# Designing a minibinder against TsaE

Target, the tRNA threonylcarbamoyladenosine biosynthesis protein TsaE from Hydrogenothermaceae: MEEKVLVKNLKELESFTQDFSKRLKGNEVILLEGDLGAGKTTFTKYLLKALGVEEEVTSPTFGIMNQYEGKNFDIYHLDMYRINSFDISDFIGKGLVIIEWPKENIDYKNVYKITINQLEDDSRLFIIEGG

Starting design, a 90-residue minibinder: MSVQALLREARERVERREFASDEEMAAFLADALTEILQRAGYDVNAAEMRRYLSLLAEGGVPIVKPKGNVVTFAYYKDGKEKDRLEVRKR

Co-folded model of the target and the binder:
Amino acid sequence: MEEKVLVKNLKELESFTQDFSKRLKGNEVILLEGDLGAGKTTFTKYLLKALGVEEEVTSPTFGIMNQYEGKNFDIYHLDMYRINSFDISDFIGKGLVIIEWPKENIDYKNVYKITINQLEDDSRLFIIEGG
Amino acid sequence: MSVQALLREARERVERREFASDEEMAAFLADALTEILQRAGYDVNAAEMRRYLSLLAEGGVPIVKPKGNVVTFAYYKDGKEKDRLEVRKR
Repeated sequence: MEEKVLVKNLKELESFTQDFSKRLKGNEVILLEGDLGAGKTTFTKYLLKALGVEEEVTSPTFGIMNQYEGKNFDIYHLDMYRINSFDISDFIGKGLVIIEWPKENIDYKNVYKITINQLEDDSRLFIIEGG
Repeated sequence: MSVQALLREARERVERREFASDEEMAAFLADALTEILQRAGYDVNAAEMRRYLSLLAEGGVPIVKPKGNVVTFAYYKDGKEKDRLEVRKR
């Protein structure tokens, strides 16, 4: 099932990520797609804040996964922009895994694919598949 | 300055250039992180940071967990934690 959400500003992003966070149980993989500057890391910052992460969230260093403690579960955040593969199998089901710039499909039942399209008026269209 | 901002600075340095190999990138990142963390008052051993980041070339999973005034660098391979480095602010 595909959902489309138009986000016009950061206040709407906050509301969207608060609502979306309620659907997460801590066993999902989120694949974030979108061009450079589309808002993948900004979305992740707002989502992790909604999940109770107190630390400042930043883009992961290439080749290194960031780990955060959320209110109810751990979150792992990876950026695959400059790497060809990264074996996350040890972490699937152990917390929420968020992958920016995914290179491969994930053979797993609890996968969200989120595509962020920047529109001409600087709003963002989020296309959400799976779940 | 937060630990997350310090890690972002290291990422930005990596993004500004190209590397011939993962090993070259890892060595550059180790030097950058050591310098940046030392400036921010963290007790960082350069040899330990280079040892940890050399593992990037070995196909395992590096993890960074910032929490309070401690940054934990962990390395997992084949389902096991193979190395760990904790960096503490003085």

The site includes a target loop running through Glu56, Ser59, Thr61 and Phe62, the strand from Ile64 to Tyr68, and nearby Arg82, Phe86 and Phe91. The binder starts with its first helix along the loop and its first strand paired with the target's strand.

Nothing here is measured: all structures and effects on binding come from computation. Each variant is built on, and compared with, the best design so far, called the reference.

## 1. P62V + I63N

In the binder's first strand, Pro62 touches target Ile64 and Phe86 and pairs with the Met65 backbone, while Ile63 rests against target Met65, Gln67 and Phe91. Predicted affinity increases greatly, and this variant becomes the reference.

The pose shifts. Val62 pairs with both target Gly63 and Met65, Asn63 hydrogen-bonds to target Gln67, and binder Arg8 gains a salt bridge to target Glu56. Valine supplies the backbone NH that proline lacks, which probably extends the strand pairing, though either mutation could be responsible for the gain.

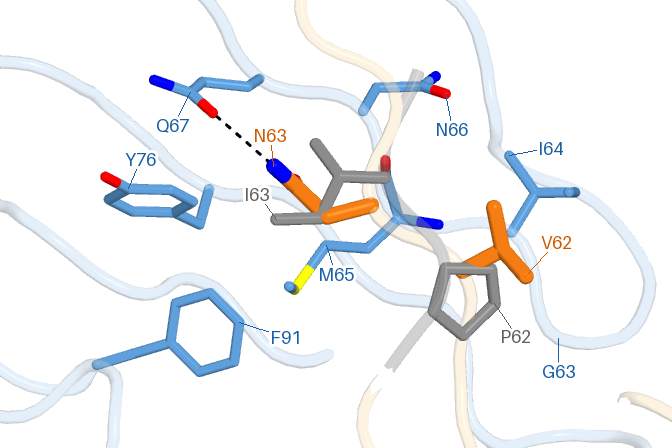
P62V and I63N near target Gly63, Met65 and Gln67, with old side chains gray, new ones orange and target residues blue. These views use one predicted model apiece and draw its polar contacts as dashes; the description keeps to bonds found in a majority of the models.

## 2. R11D + K65L

Binder Arg11, in the first helix, hydrogen-bonds to the target Ser59 backbone and touches Thr61; binder Lys65 lies against target Gln67. Predicted binding is weaker, so the reference stands.

Leu65 keeps its contact, but Asp11 touches only Thr61. Aspartate is probably too short to follow the loop, and its side chain cannot donate a hydrogen bond.

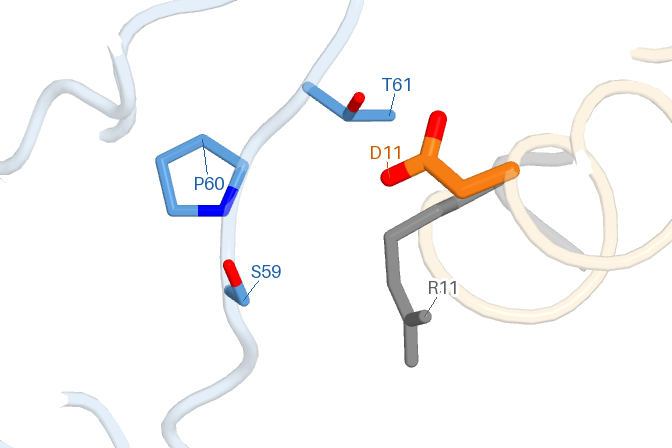
R11D beside target Ser59, Pro60 and Thr61.

## 3. A26L + V61L

Binder Ala26, in the second helix, grazes target Phe62, and binder Val61 sits among target Met65, Leu78 and Phe86. Predicted affinity falls sharply, and both mutations are dropped.

Leu26 finds no lasting partner, and Leu61 loses Leu78. This hydrophobic patch may need a particular shape more than extra bulk.

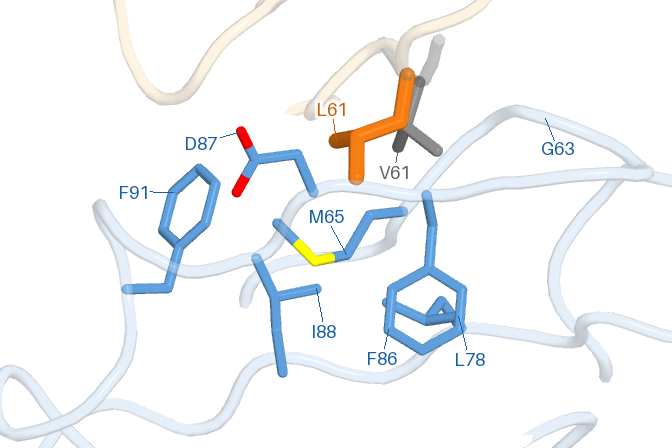
V61L among target Met65, Leu78 and Phe86.

## 4. N63W + G79R

Binder Asn63 hydrogen-bonds to target Gln67 and touches target Met65 and Tyr76; binder Gly79, in a loop, skims target Asp87 and Asp90. The pair is expected to hurt badly and is discarded.

The complex cannot be modelled reliably, so new contacts are unknown. Tryptophan might crowd the paired strands, or the loop might need glycine's flexibility.

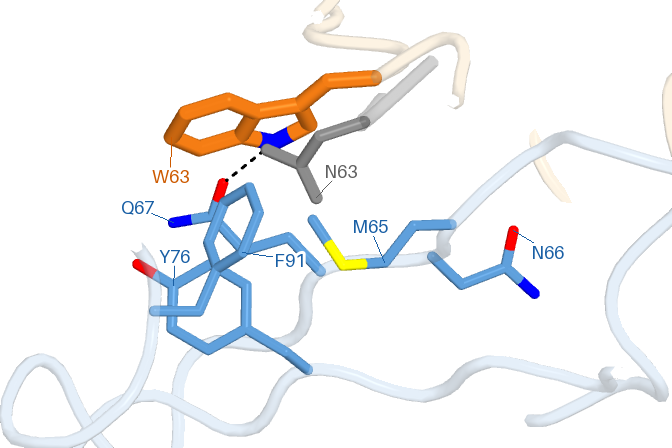
N63W near target Met65, Gln67 and Tyr76.

## 5. A5F + V62N

Binder Ala5 only brushes target Glu56, while binder Val62 pairs with the target strand and touches its Ile64. Predicted binding is much reduced, and the reference is retained.

Phe5 reaches Glu56 and Asn62 keeps valine's contacts, but the salt bridge from binder Arg8 disappears. The ring may disturb that bridge, and asparagine generally suits a strand less well than valine.

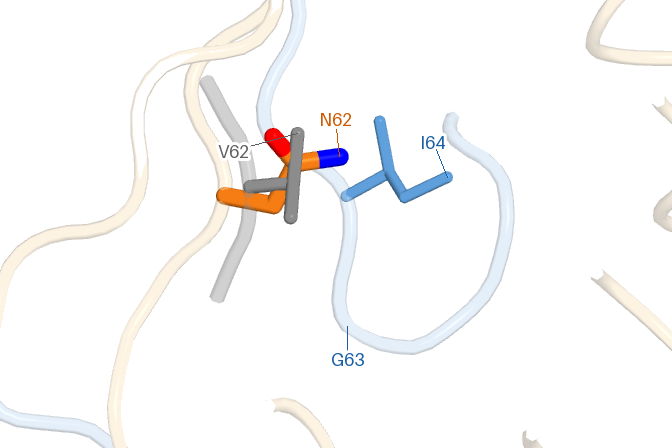
V62N beside target Gly63 and Ile64.

## 6. L7F + P66M

Binder Leu7, in the first helix, hardly contacts target Asn66, and binder Pro66 hardly contacts target Gln67. Predicted affinity is lower, and neither mutation is kept.

Phe7 reaches target Ile64, Met66 has no stable partner, and binder Gln4 loses its hydrogen bond to target Tyr68. These changes offer no clear explanation.

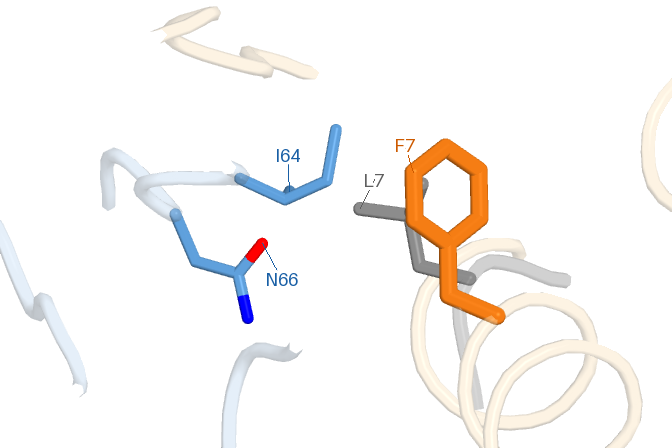
L7F near target Ile64 and Asn66.

## 7. V14Q + L29W

Binder Val14 grazes target Thr61, and binder Leu29, in the second helix, leans on target Ile64. Predicted affinity decreases, leaving the reference in place.

Gln14 hydrogen-bonds to Thr61, and Trp29 spreads across target Thr61, Phe62 and Ile64. However, binder Val62 loses Ile64, suggesting that the new contacts come at the expense of existing packing.

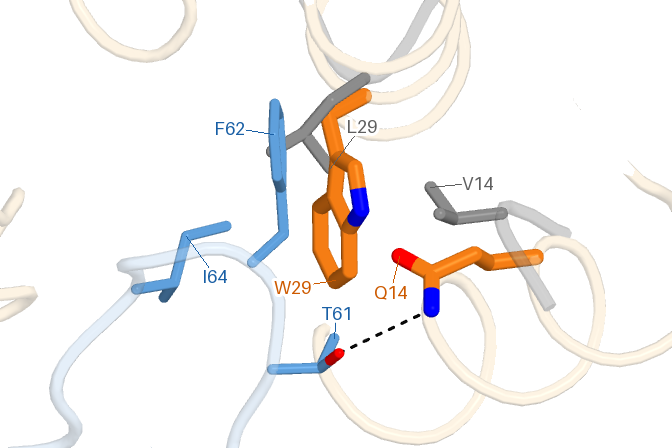
V14Q and L29W near target Thr61, Phe62 and Ile64.

## 8. L56I + K65L

Binder Leu56, in the third helix, covers target Phe62 and Gly63; binder Lys65 touches target Gln67. The result is weaker predicted binding, and the variant is set aside.

Both replacements keep the same partners, so contacts do not explain the loss. One possibility is that β-branched isoleucine suits the helix less well.

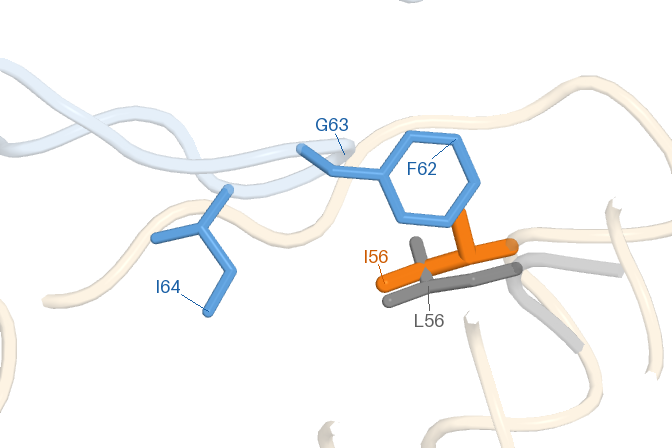
L56I beside target Phe62, Gly63 and Ile64.

## 9. R8P + A26K

Binder Arg8 forms a salt bridge with target Glu56 and touches Thr58, while binder Ala26 lies at the edge of target Phe62. Predicted affinity is far lower, so the reference stays.

Pro8 touches only Thr58, and Lys26 makes no persistent contact. Proline removes the charge pair and probably distorts the first helix too.

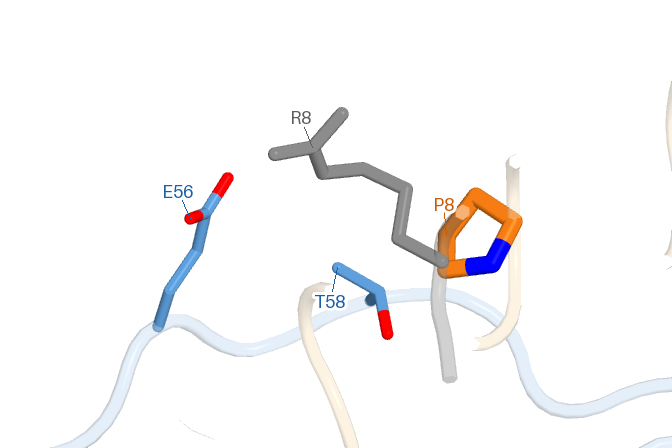
R8P near target Glu56 and Thr58.

## 10. L56F + K65H

Binder Leu56 rests on target Phe62 and Gly63, and binder Lys65 on target Gln67. Predicted binding is much weaker, and neither change carries forward.

The new residues retain those partners, but binder Leu29 and Val62 both lose target Ile64. The larger ring at position 56 may push its neighbours away.

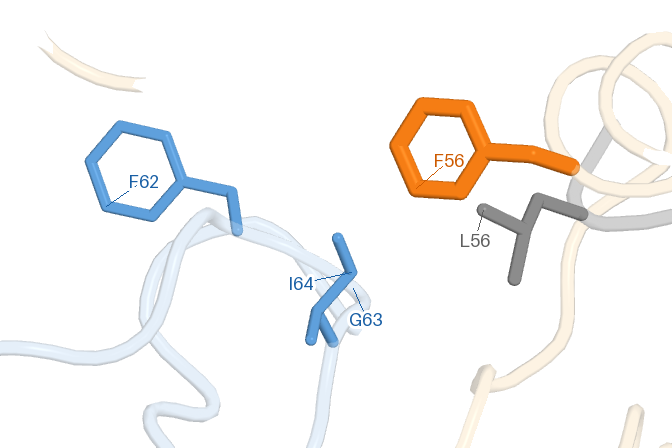
L56F beside target Phe62, Gly63 and Ile64.

## 11. V14I + E15D

At the end of the binder's first helix, Val14 brushes target Thr61 and Glu15 has no consistent partner. Predicted binding is improved, making this the new reference.

Ile14 packs against target Arg82, and Asp15 forms a salt bridge with it. Binder Gly79 also gains a backbone hydrogen bond to target Asp90. The two mutations plausibly suit arginine's aliphatic stem and charged tip, although their contributions cannot be separated.

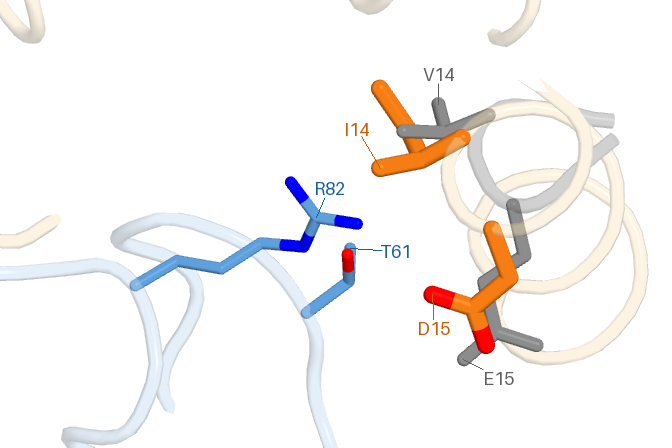
V14I and E15D near target Thr61 and Arg82.

## 12. Q4I + V62A

Binder Gln4 hydrogen-bonds to target Asn66 and Tyr68; binder Val62 pairs with the target strand and touches its Ile64. Together the mutations are expected to hurt, and they are not adopted.

Ile4 keeps the packing without the hydrogen bonds, whereas Ala62 keeps the backbone pairing without the Ile64 contact. Either loss could matter.

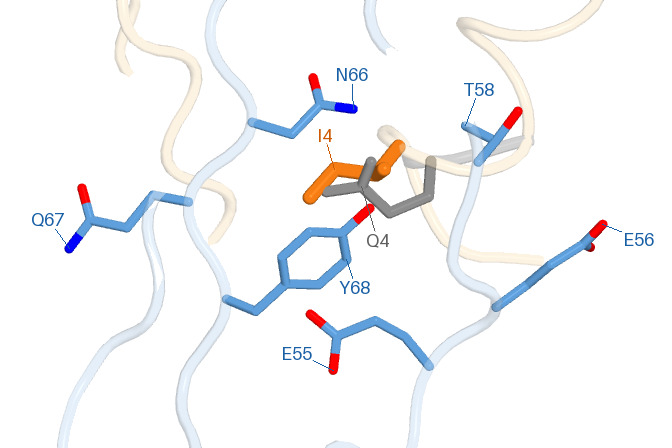
Q4I near target Asn66, Gln67 and Tyr68.

## 13. R11I + V64P

Binder Arg11 hydrogen-bonds to target Ser59 and touches Thr61. Binder Val64 contacts target Ile64 and pairs with the backbone of target Met65 and Gln67. Predicted affinity drops steeply, and the reference holds.

No dependable binding pose emerges. Proline lacks an NH and probably breaks the strand pairing, while isoleucine may be too short for the loop.

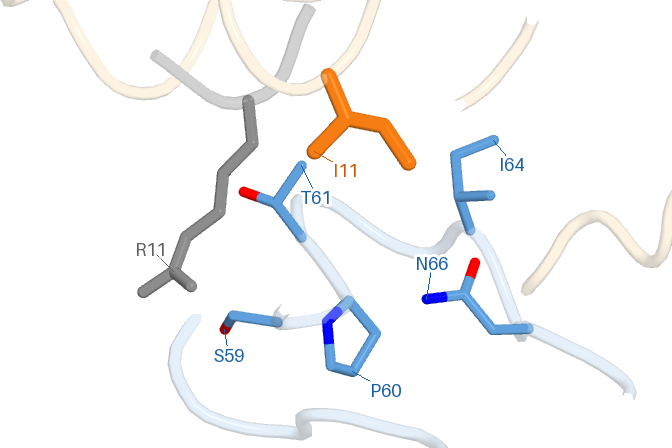
R11I near target Ser59, Pro60 and Thr61.

## 14. R8E + Y76V

Binder Arg8 pairs with target Glu56, and binder Tyr76, in the second strand, lies against target Asp90 and Phe91. Predicted binding is reduced, so the variant is dropped.

Glu8 loses the salt bridge and likely repels Glu56. The smaller Val76 reaches only Phe91, and binder Gln4 loses its hydrogen bonds to target Asn66 and Tyr68.

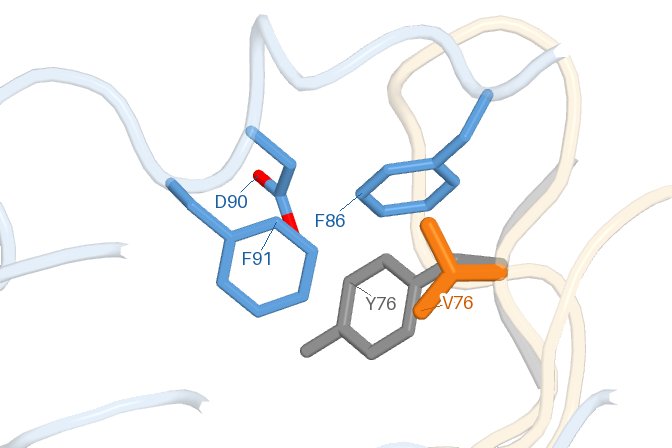
Y76V near target Phe86, Asp90 and Phe91.

## 15. A5L + R11K

Binder Ala5 skims target Glu56, while binder Arg11 hydrogen-bonds to target Ser59 and touches Thr61. Predicted affinity is higher, and the variant takes over as the reference.

Leu5 packs against Glu56. Lys11 gives up the hydrogen bond but lies along target Ser59, Pro60 and Thr61, and binder Gln4 gains a hydrogen bond to the target Gln67 backbone. One or both mutations may seat the helix more snugly, with lysine preserving a long, positive side chain.

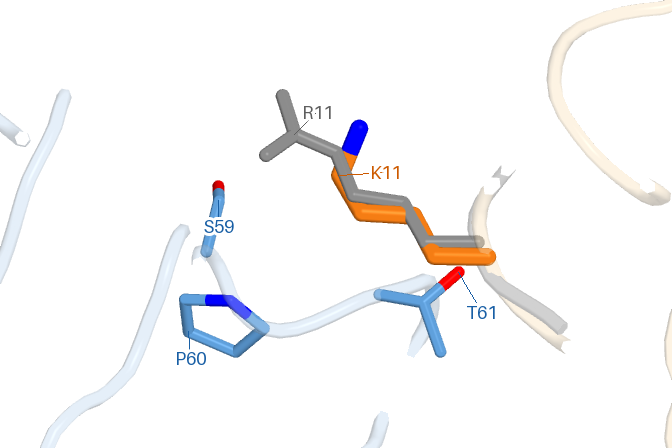
R11K beside target Ser59, Pro60 and Thr61.

## 16. L5A + V61I

Binder Leu5 touches target Glu56, and binder Val61 contacts target Met65, Leu78 and Phe86. Predicted affinity decreases, and the reference keeps both residues.

Ala5 scarcely reaches Glu56, and Ile61 trades target Leu78 for Gly63. Leucine at position 61 also lost Leu78, hinting that valine's size matters, though the change at position 5 could contribute.

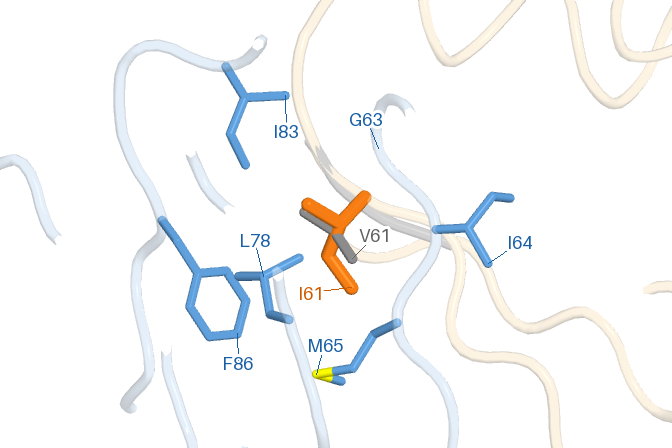
V61I among target Gly63, Met65, Leu78 and Phe86.

## 17. D15T + V64I

Binder Asp15 forms a salt bridge with target Arg82; binder Val64 pairs with the target strand and touches its Ile64. Predicted binding is far weaker, and the pair is discarded.

The binder's new Ile64 preserves valine's contacts, but Thr15 has no lasting partner. The missing salt bridge is the likelier cause.

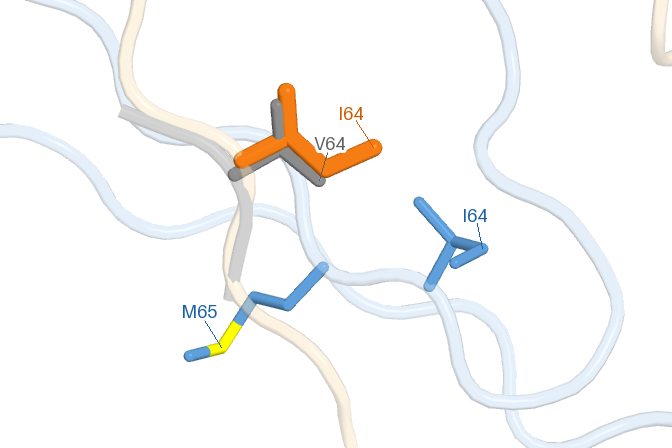
V64I beside target Ile64 and Met65.

## 18. R8N + V61T

Binder Arg8 pairs with target Glu56, and binder Val61 nestles among target Met65, Leu78 and Phe86. A large decrease in predicted affinity leaves the reference as it is.

Asn8 touches only target Thr58, and Thr61 of the binder only target Phe86. Threonine resembles valine in shape, but its hydroxyl probably suits this hydrophobic patch poorly, adding to the loss of the salt bridge.

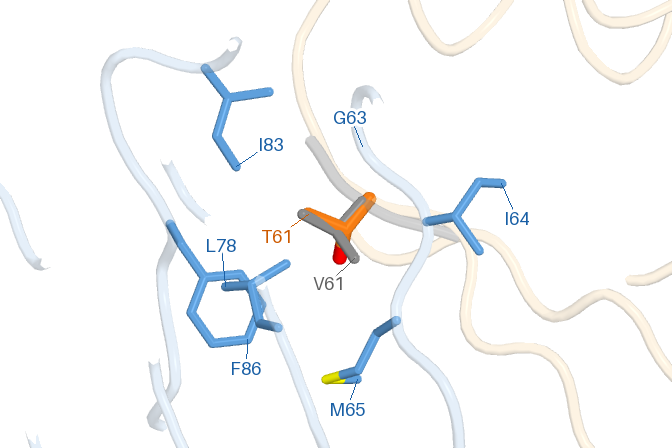
V61T near target Met65, Leu78 and Phe86.

## 19. N63I + G79A

Binder Asn63 hydrogen-bonds to target Gln67 and touches target Met65, Tyr76 and Phe91; binder Gly79 skims target Asp87, Ser89 and Asp90. Predicted affinity is much lower, and neither mutation is retained.

Ile63 keeps the packing but loses the hydrogen bond, and binder Val64 no longer pairs with target Gln67. Ala79 remains peripheral. Asparagine may therefore help secure the strand, although a cost from replacing glycine cannot be excluded.

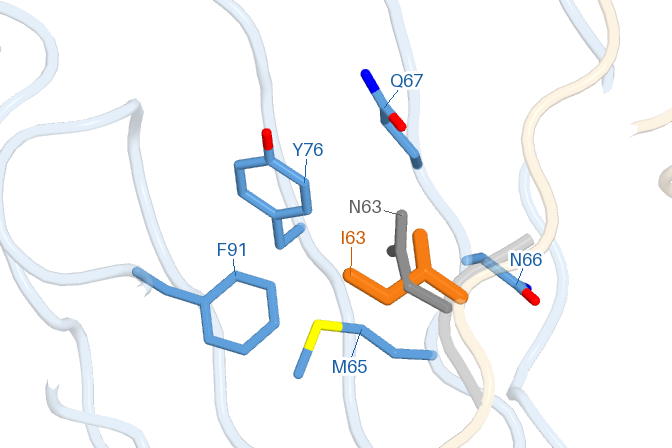
N63I near target Met65, Gln67, Tyr76 and Phe91.

## What this target wants from a binder

The best design is variant 15, carrying A5L + R11K + V14I + E15D + P62V + I63N. Its predicted affinity is far higher than that of the starting design, and its interface is modelled with confidence.

Final sequence: MSVQLLLREAKERIDRREFASDEEMAAFLADALTEILQRAGYDVNAAEMRRYLSLLAEGGVVNVKPKGNVVTFAYYKDGKEKDRLEVRKR

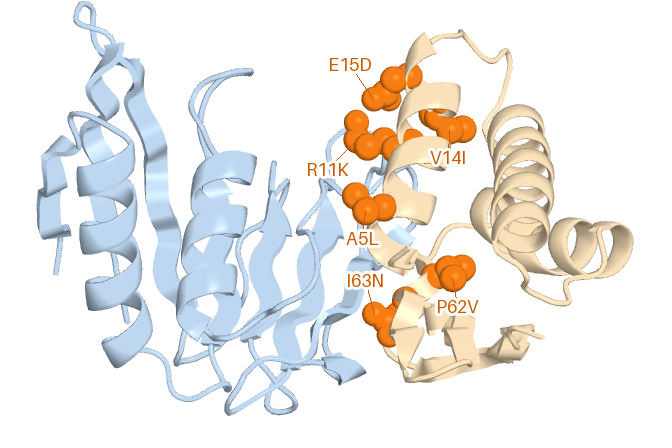
The final complex, with the target pale blue, the binder pale orange and side chains that differ from the start as orange spheres.

Because mutations come in pairs, preferences at single positions are inferences. The predictions favor a binder strand that pairs with target Gly63, Met65 and Gln67, using valine at binder positions 62 and 64 and asparagine at 63 to hydrogen-bond to Gln67. Beside it, they favor a small hydrophobic valine at binder position 61 against target Met65, Leu78 and Phe86.

In the binder's first helix, they favor Arg8 opposite target Glu56, Asp15 opposite target Arg82, and a long, positive Lys11 along target Ser59 to Thr61. Polar Gln4 supplies hydrogen bonds, while Leu5 and Ile14 are the preferred hydrophobic neighbours. Elsewhere, binder Leu29, Leu56 and Tyr76 cover target Ile64, Phe62 and Phe91, respectively.

The predictions argue against proline within the pairing strand or first helix, loss of either salt bridge, a larger or polar residue at binder position 61, and bulky aromatics at binder positions 29, 56 and 63.